The binder covers a largely helical surface of 6,7-dimethyl-8-ribityllumazine synthase 1 from Brucella melitensis biotype 1, where nonpolar side chains lie among charged ones. The binder is a 91-residue miniprotein. All structures and binding effects here are computed predictions, not measurements.

Target sequence: MEFLMSKHEADAPHLLIVEARFYDDLADALLDGAKAALDEAGATYDVVTVPGALEIPATISFALDGADNGGTEYDGFVALGTVIRGETYHFDIVSNESCRALTDLSVEESIAIGNGILTVENEEQAWVRARREDKDKGGFAARAALTMIGLRKKFGA

Starting binder: SDDDDEERGNRSYENAYELAQEFLDFFRERGLDTGISQEDYFEIAFDYAYDNGLRLLQAQILVFIVMQQHFGDDLNEEDFEEFALRAKERR

Predicted structure:
Amino acid sequence: MEFLMSKHEADAPHLLIVEARFYDDLADALLDGAKAALDEAGATYDVVTVPGALEIPATISFALDGADNGGTEYDGFVALGTVIRGETYHFDIVSNESCRALTDLSVEESIAIGNGILTVENEEQAWVRARREDKDKGGFAARAALTMIGLRKKFGA
Amino acid sequence: SDDDDEERGNRSYENAYELAQEFLDFFRERGLDTGISQEDYFEIAFDYAYDNGLRLLQAQILVFIVMQQHFGDDLNEEDFEEFALRAKERR
């Protein structure tokens, strides 16, 4: 369904947004920011939703495997999610392990990933980071992905 | 500082995340994480990553990740691209 994008193949990157929707309202704000940044840059994207931040790195790996087997090829990825410290979930484990897996994927596989997974102490901190009128971390992650896509192209990767 | 750098440079690297954390700790422990220009930060981080055996592109990706953690919204991405291209040309 991307006929117009193949007409712009030399110019327009195509990204996969992988979002965790544990907090629906926060996820909406992050996704809105990411989409706005990608739209402004003329990029195209697909969106996939996963249960939590720990599922995001594996989903990117699935997409990489899929591209090797005839599936969609993505120029880069945007990871979105919110992890808020709480009593019934090990905040440090989720935050550290998702970051570790994304860093390992980015560097070792030489792929462009913008990391927009919020790791915060409370909901107020999350909203300041998710809102486009505030820190817009969804848009920030999208722009980071675009930067790395451009760098990869300049290096011939 | 030289002893710490040499120890890290002689160590086998197991994954990018650990290398990134070691670098962030290195900067913090030596007080190099305040007042440093983005260009100087880049040069030090790139040399560290490259000396630990990362390929050129891998080193640039790791440095981008580290600088995003350190500078956040203040990171000038156009300047970063120029730093990265200059590092490639020196290579």
């Amino acid at each position: 369904m991307e006929f117009l994008m193949s007409k712009h193949e030399a110019d327009a990157p195509h990204l996969l947004i992988v979002e965790a929707r544990f907090y629906d309202d926060l996820a909406d704000a992050l996704l809105d920011g990411a989409k706005a940044a990608l739209d402004e840059a003329g990029a195209t994207y697909d969106v996939v939703t996963v249960p939590g931040a720990l599922e995001i790195p594996a989903t990117i790996s699935f997409a990489l495997d899929g591209a090797d087997n005839g599936g969609t090829e993505y120029d880069g990825f945007v990871a979105l999610g919110t992890v808020i410290r709480g009593e019934t979930y090990h905040f440090d484990i989720v935050s550290n392990e998702s970051c570790r897996a994304l860093t390992d994927l980015s560097v070792e596989e030489s792929i462009a990933i913008g990391n927009g997974i919020l790791t915060v102490e409370n909901e107020e901190q999350a909203w300041v980071r998710a809102r486009r009128e505030d820190k817009d971390k969804g848009g920030f992650a999208a722009r980071a992905a675009l930067t790395m896509i451009g760098l990869r192209k300049k290096f011939g990767a | 500082s030289d002893d710490d750098d040499e120890e890290r440079g002689n160590r086998s690297y197991e994954n990018a995340y650990e290398l990134a954390q070691e670098f962030l700790d290195f900067f913090r422990e030596r007080g190099l994480d305040t007042g440093i220009s983005q260009e100087d930060y880049f040069e030090i981080a790139f040399d560290y990553a490259y000396d630990n055996g990362l390929r050129l592109l891998q080193a640039q990706i790791l440095v981008f990740i580290v600088m995003q953690q350190h500078f956040g919204d203040d990171l000038n991405e156009e300047d970063f691209e120029e730093f990265a291209l200059r590092a490639k040309e020196r290579r």

At the start, binder helix 2 meets the target from Cys99 to Val107. Helix 4 spans target Val107, Met148 and Phe155, and helix 5 follows target Thr147, Leu151, Lys154 and Phe155. Each variant is made from, and compared with, the working design, the best binder so far.

## Variant 1: F80N

Binder Phe80, in helix 5, only grazes target Leu151. With F80N, predicted binding is greatly reduced, and no reliable bound arrangement emerges. So slight a contact hardly explains this; the ring may instead support the binder's own fold.

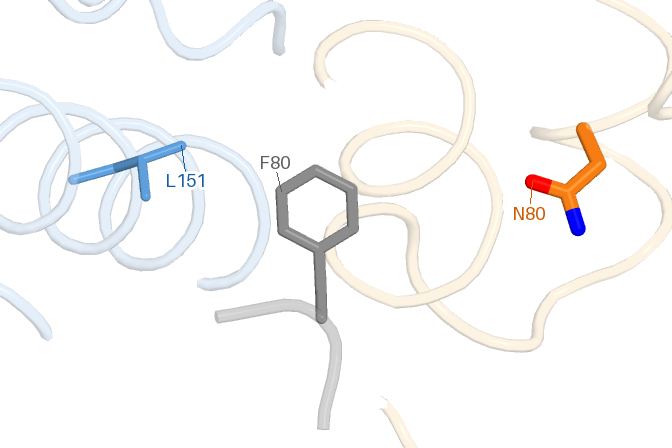
F80N, overlaid on the earlier design's pose, with the old side chain gray, the new one orange and target Leu151 blue. The close-ups each come from a single predicted structure, whose polar contacts are dashed; a bond that most other predictions lack is treated as absent in the text.

## Variant 2: A16N

In helix 2, binder Ala16 rests against target Val107 and makes a backbone hydrogen bond to Asp104. A16N reduces predicted binding. The binder's placement becomes uncertain, perhaps because a larger, polar side chain fits poorly beside the valine.

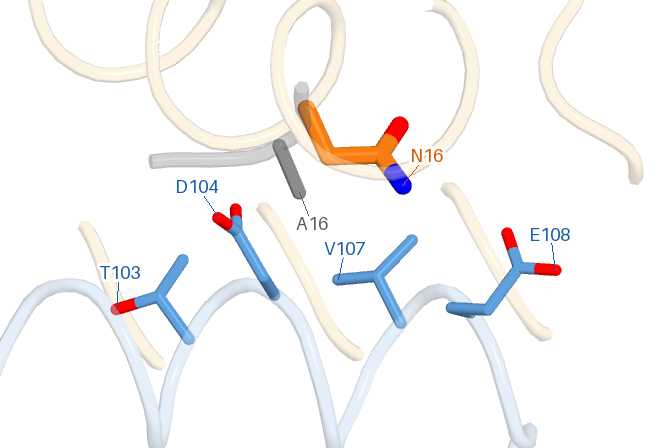
A16N beside target Thr103, Asp104, Val107 and Glu108.

## Variant 3: K88L

K88L replaces a helix 5 lysine lying against target Phe155. Predicted binding is unchanged, and the change is dropped. Leucine touches target Lys154 as well as Phe155, but lysine's hydrocarbon stem probably serves equally well.

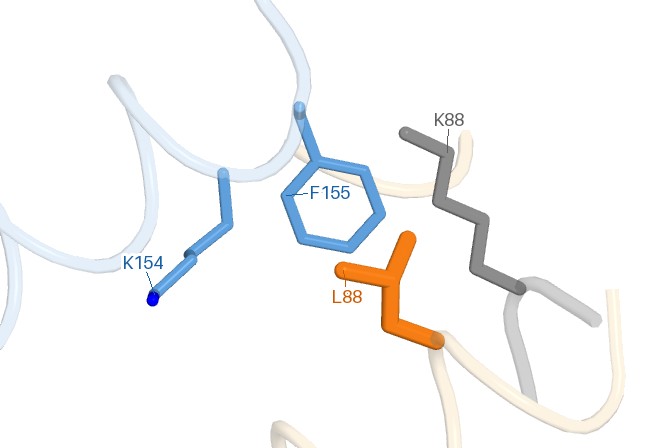
K88L with target Lys154 and Phe155.

## Variant 4: N10E and L85D

N10E alters a loop residue with no steady target contact, while L85D replaces a helix 5 leucine touching target Lys154. Together they reduce predicted binding, leaving no dependable pose. Aspartate may sacrifice nonpolar packing and helix stability, though the two changes cannot be separated.

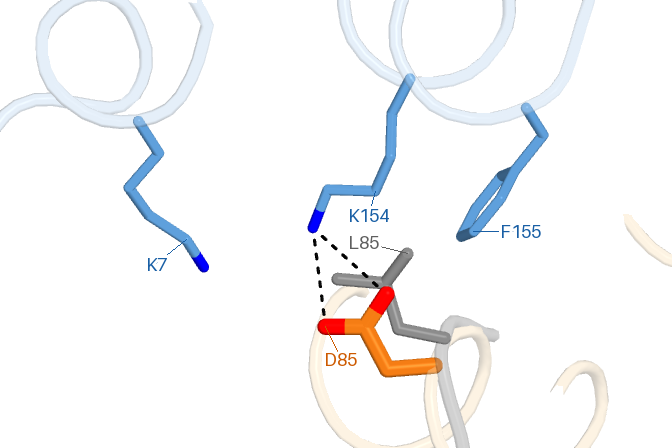
L85D with target Lys7, Lys154 and Phe155.

## Variant 5: N15S

Binder Asn15, in the loop before helix 2, brushes target Arg100, Asp104 and Glu108. Predicted binding is improved by N15S, which enters the working design. Serine keeps only light contact with target Arg100 and Asp104, so the contacts offer no clear explanation.

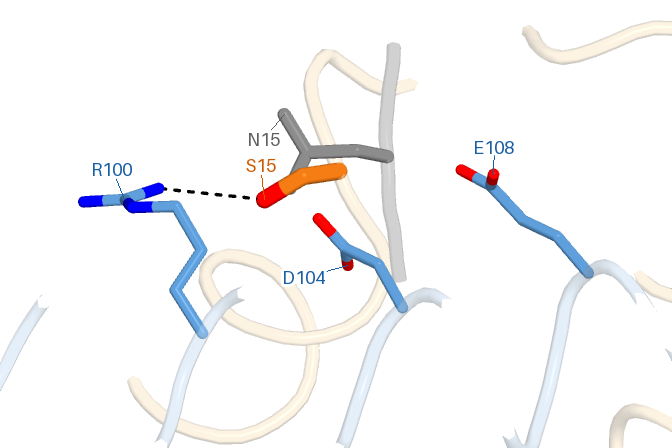
N15S near target Arg100, Asp104 and Glu108.

## Variant 6: Y17Q

Binder Tyr17, in helix 2, lies across target Cys99, Arg100 and Thr103, with a backbone hydrogen bond to Asp104. Y17Q sharply reduces predicted binding. The complex is too uncertain to read contacts from, so whether the cause is losing tyrosine or introducing glutamine is unclear.

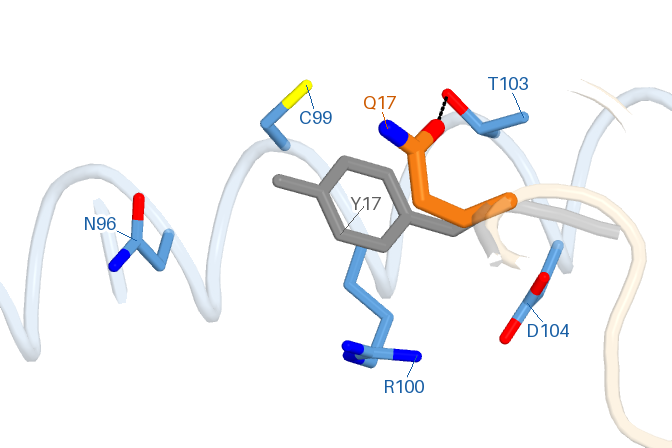
Y17Q with target Asn96, Cys99, Arg100, Thr103 and Asp104.

## Variant 7: E18Y and Q58Y

E18Y replaces a helix 2 glutamate that forms a salt bridge with target Arg100. Q58Y replaces a helix 4 glutamine that touches target Val107 and hydrogen-bonds to its backbone. Predicted binding is greatly reduced, with no trustworthy placement. Lost polar pairing or added bulk could be responsible, at either position.

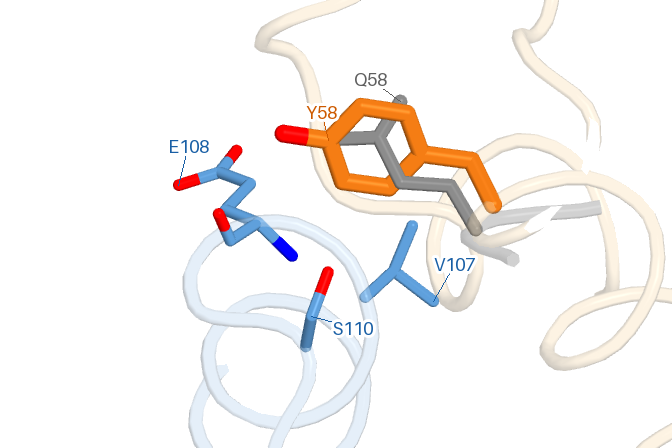
Q58Y, overlaid on the earlier design's pose, with target Val107, Glu108 and Ser110.

## Variant 8: I65F

Binder Ile65, in helix 4, sits against target Thr103. After I65F, predicted binding is reduced. The ring meets target Cys99 instead, and binder Leu62 loses target Val107, suggesting that the extra bulk disturbs neighboring packing.

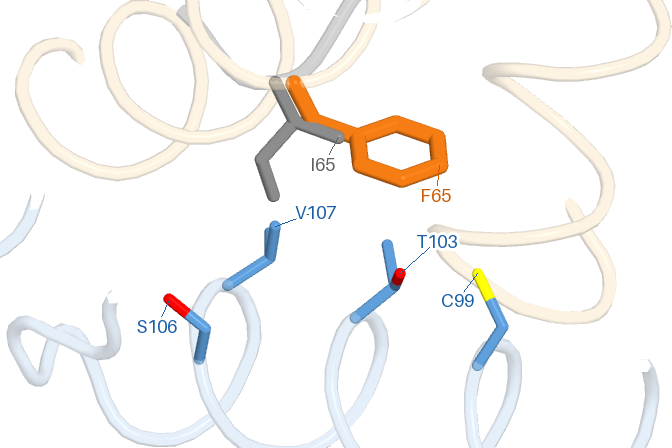
I65F among target Cys99, Thr103, Ser106 and Val107.

## Variant 9: Q60A

Q60A shortens a helix 4 glutamine that leans on target Phe155. Predicted binding is greatly improved, and the change is kept alongside N15S. Alanine still touches that ring, which binder Ala84 and Leu85 now reach too. A small, helix-favoring side chain probably lets helices 4 and 5 close around it.

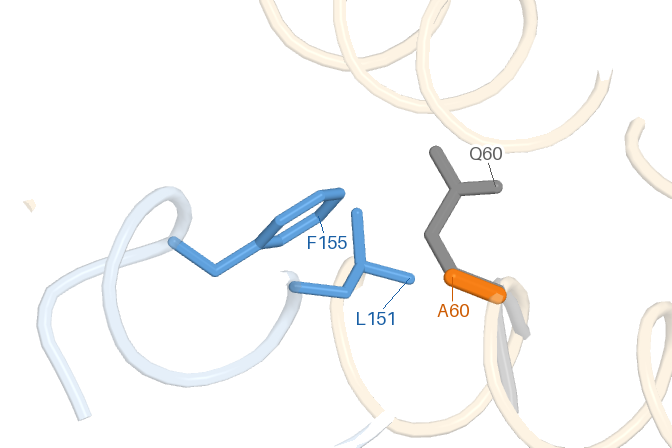
Q60A beside target Leu151 and Phe155.

## Variant 10: Y17L and E81I

Y17L replaces the tyrosine covering target Cys99, Arg100 and Thr103. E81I replaces a helix 5 glutamate that touches target Thr147 and pairs with Lys154. Predicted binding is essentially unchanged, so neither is kept.

Binder Leu17 preserves the tyrosine's contacts, while Ile81 meets target Thr147, Leu151 and Lys154 without the salt bridge. Gains and losses elsewhere may cancel: binder Ser15 gains a hydrogen bond to target Arg100, for example, while binder Ala60 leaves target Phe155.

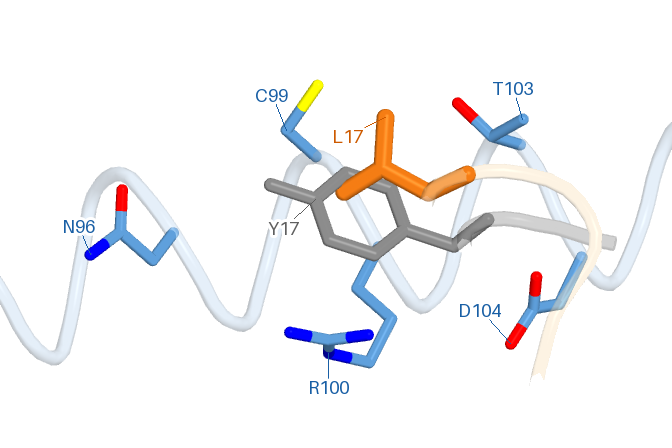
Y17L with target Asn96, Cys99, Arg100, Thr103 and Asp104.

## Variant 11: E18R

E18R reverses the charge of the binder glutamate paired with target Arg100. The result is reduced predicted binding. Binder Arg18 finds no stable partner on the target, and distant contacts shift, including a new salt bridge from binder Asp73 to target Arg129. Trading attraction to target Arg100 for repulsion is the likely cost.

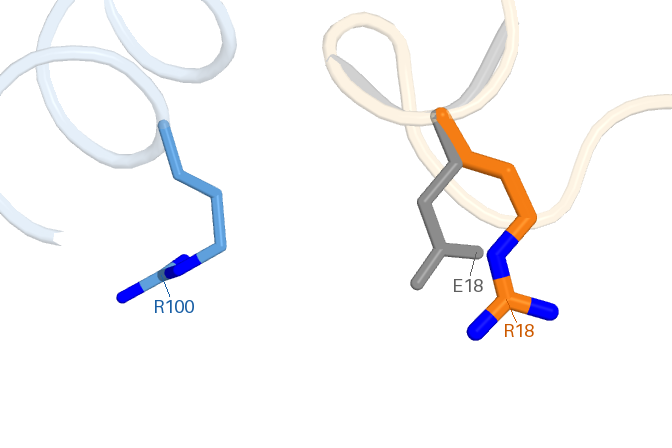
E18R with target Arg100.

## Variant 12: S15T and E77V

S15T enlarges the loop serine that skims target Arg100 and Asp104. E77V replaces a helix 5 glutamate hydrogen-bonded to target Thr147. Predicted binding stays level, and the working design stands. Binder Thr15 grazes target Asp104, while binder Val77 meets target Phe140 and Thr147. Binder Ala84 and Leu85 lose target Phe155, possibly offsetting the new packing.

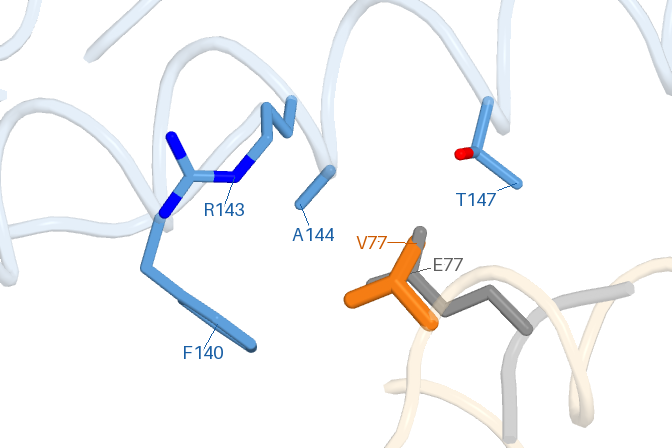
E77V with target Phe140, Arg143, Ala144 and Thr147.

## Variant 13: Y17N

Y17N puts a short amide in place of the ring over target Cys99, Arg100 and Thr103. It leaves predicted binding unchanged and is not retained. Asparagine loses target Cys99 but keeps the other contacts, including the backbone hydrogen bond to Asp104. The ring thus seems dispensable here. The contacts do not explain why glutamine, tried before Q60A, fares so differently.

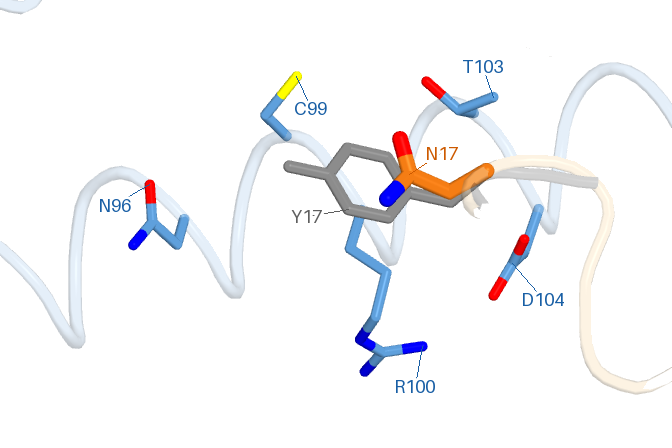
Y17N with target Asn96, Cys99, Arg100, Thr103 and Asp104.

## Variant 14: I61F

Binder Ile61, in helix 4, nestles among target Ser106, Val107, Ser110 and Met148. I61F makes no appreciable difference to predicted binding and is set aside. The ring exchanges target Ser106 for Ile111, and binder Gln58 moves its hydrogen bond to the backbone of target Glu108. Local adjustment apparently absorbs the bulk.

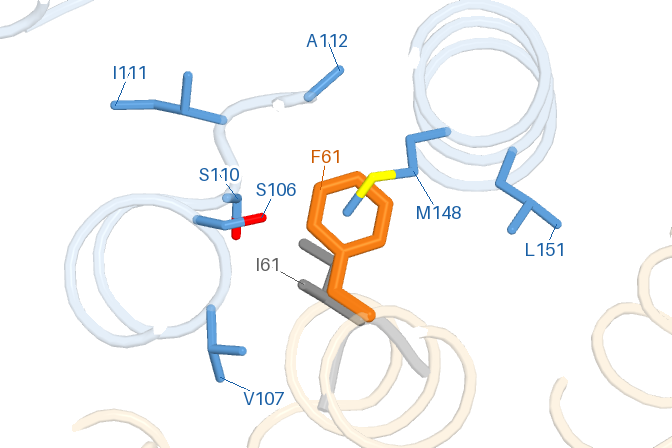
I61F among target Ser106, Val107, Ser110, Ile111, Ala112, Met148 and Leu151.

## Variant 15: E81R

E81R reverses the charge of the glutamate touching target Thr147 and paired with Lys154. Predicted binding holds steady, and glutamate stays. Arginine only brushes target Leu151, suggesting that this salt bridge contributes little.

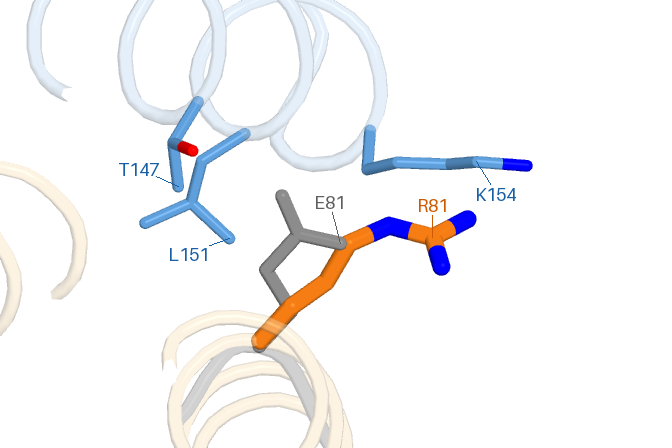
E81R near target Thr147, Leu151 and Lys154.

## Variant 16: F27M and E77L

F27M changes a helix 2 residue without lasting target contact, and E77L replaces the glutamate hydrogen-bonded to target Thr147. Predicted binding is improved, and both are carried forward. Binder Met27 stays off the interface, while Leu77 lies against target Phe140, Arg143 and Ala144; binder Asp73 also gains contact with target Lys135. Leucine plausibly suits this largely nonpolar patch, but neither change is tested alone.

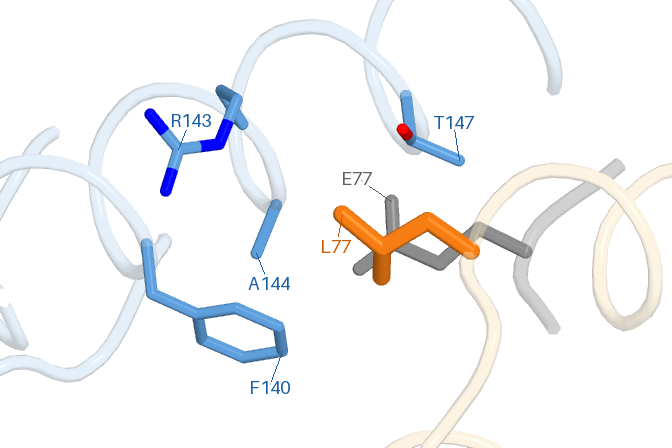
E77L with target Phe140, Arg143, Ala144 and Thr147.

## The final design

The best design overall carries N15S, F27M, Q60A and E77L, and its predicted binding is greatly improved over the start, with a confidently modelled interface.

Final binder: SDDDDEERGNRSYESAYELAQEFLDFMRERGLDTGISQEDYFEIAFDYAYDNGLRLLQAAILVFIVMQQHFGDDLNLEDFEEFALRAKERR

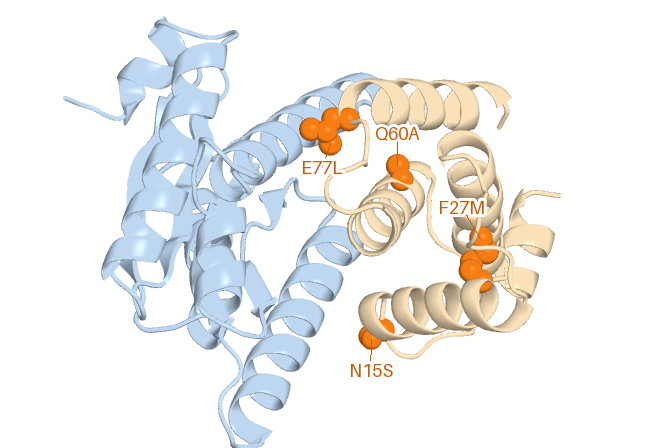
The final complex, with the target pale blue, the binder pale orange and side chains that differ from the start as orange spheres.

## What this target wants

The predictions favor close nonpolar packing around target Phe155, with a small alanine at binder position 60 and support from Leu56, Leu57, Ala84 and Leu85. Near target Thr103 and Val107, they favor a small binder Ala16 and an aliphatic Ile65, while position 61 accepts isoleucine or phenylalanine. Target Arg100 is best matched by an acidic binder residue 18, with serine nearby at 15. Binder Leu77 against target Phe140 is favored in combination with Met27.

Binder positions 81 and 88 appear tolerant, and 17 accepts asparagine, or leucine alongside E81I. The predictions disfavor asparagine at 16 or 80, glutamine at 17, arginine at 18 and phenylalanine at 65, as well as the pairs N10E with L85D and E18Y with Q58Y.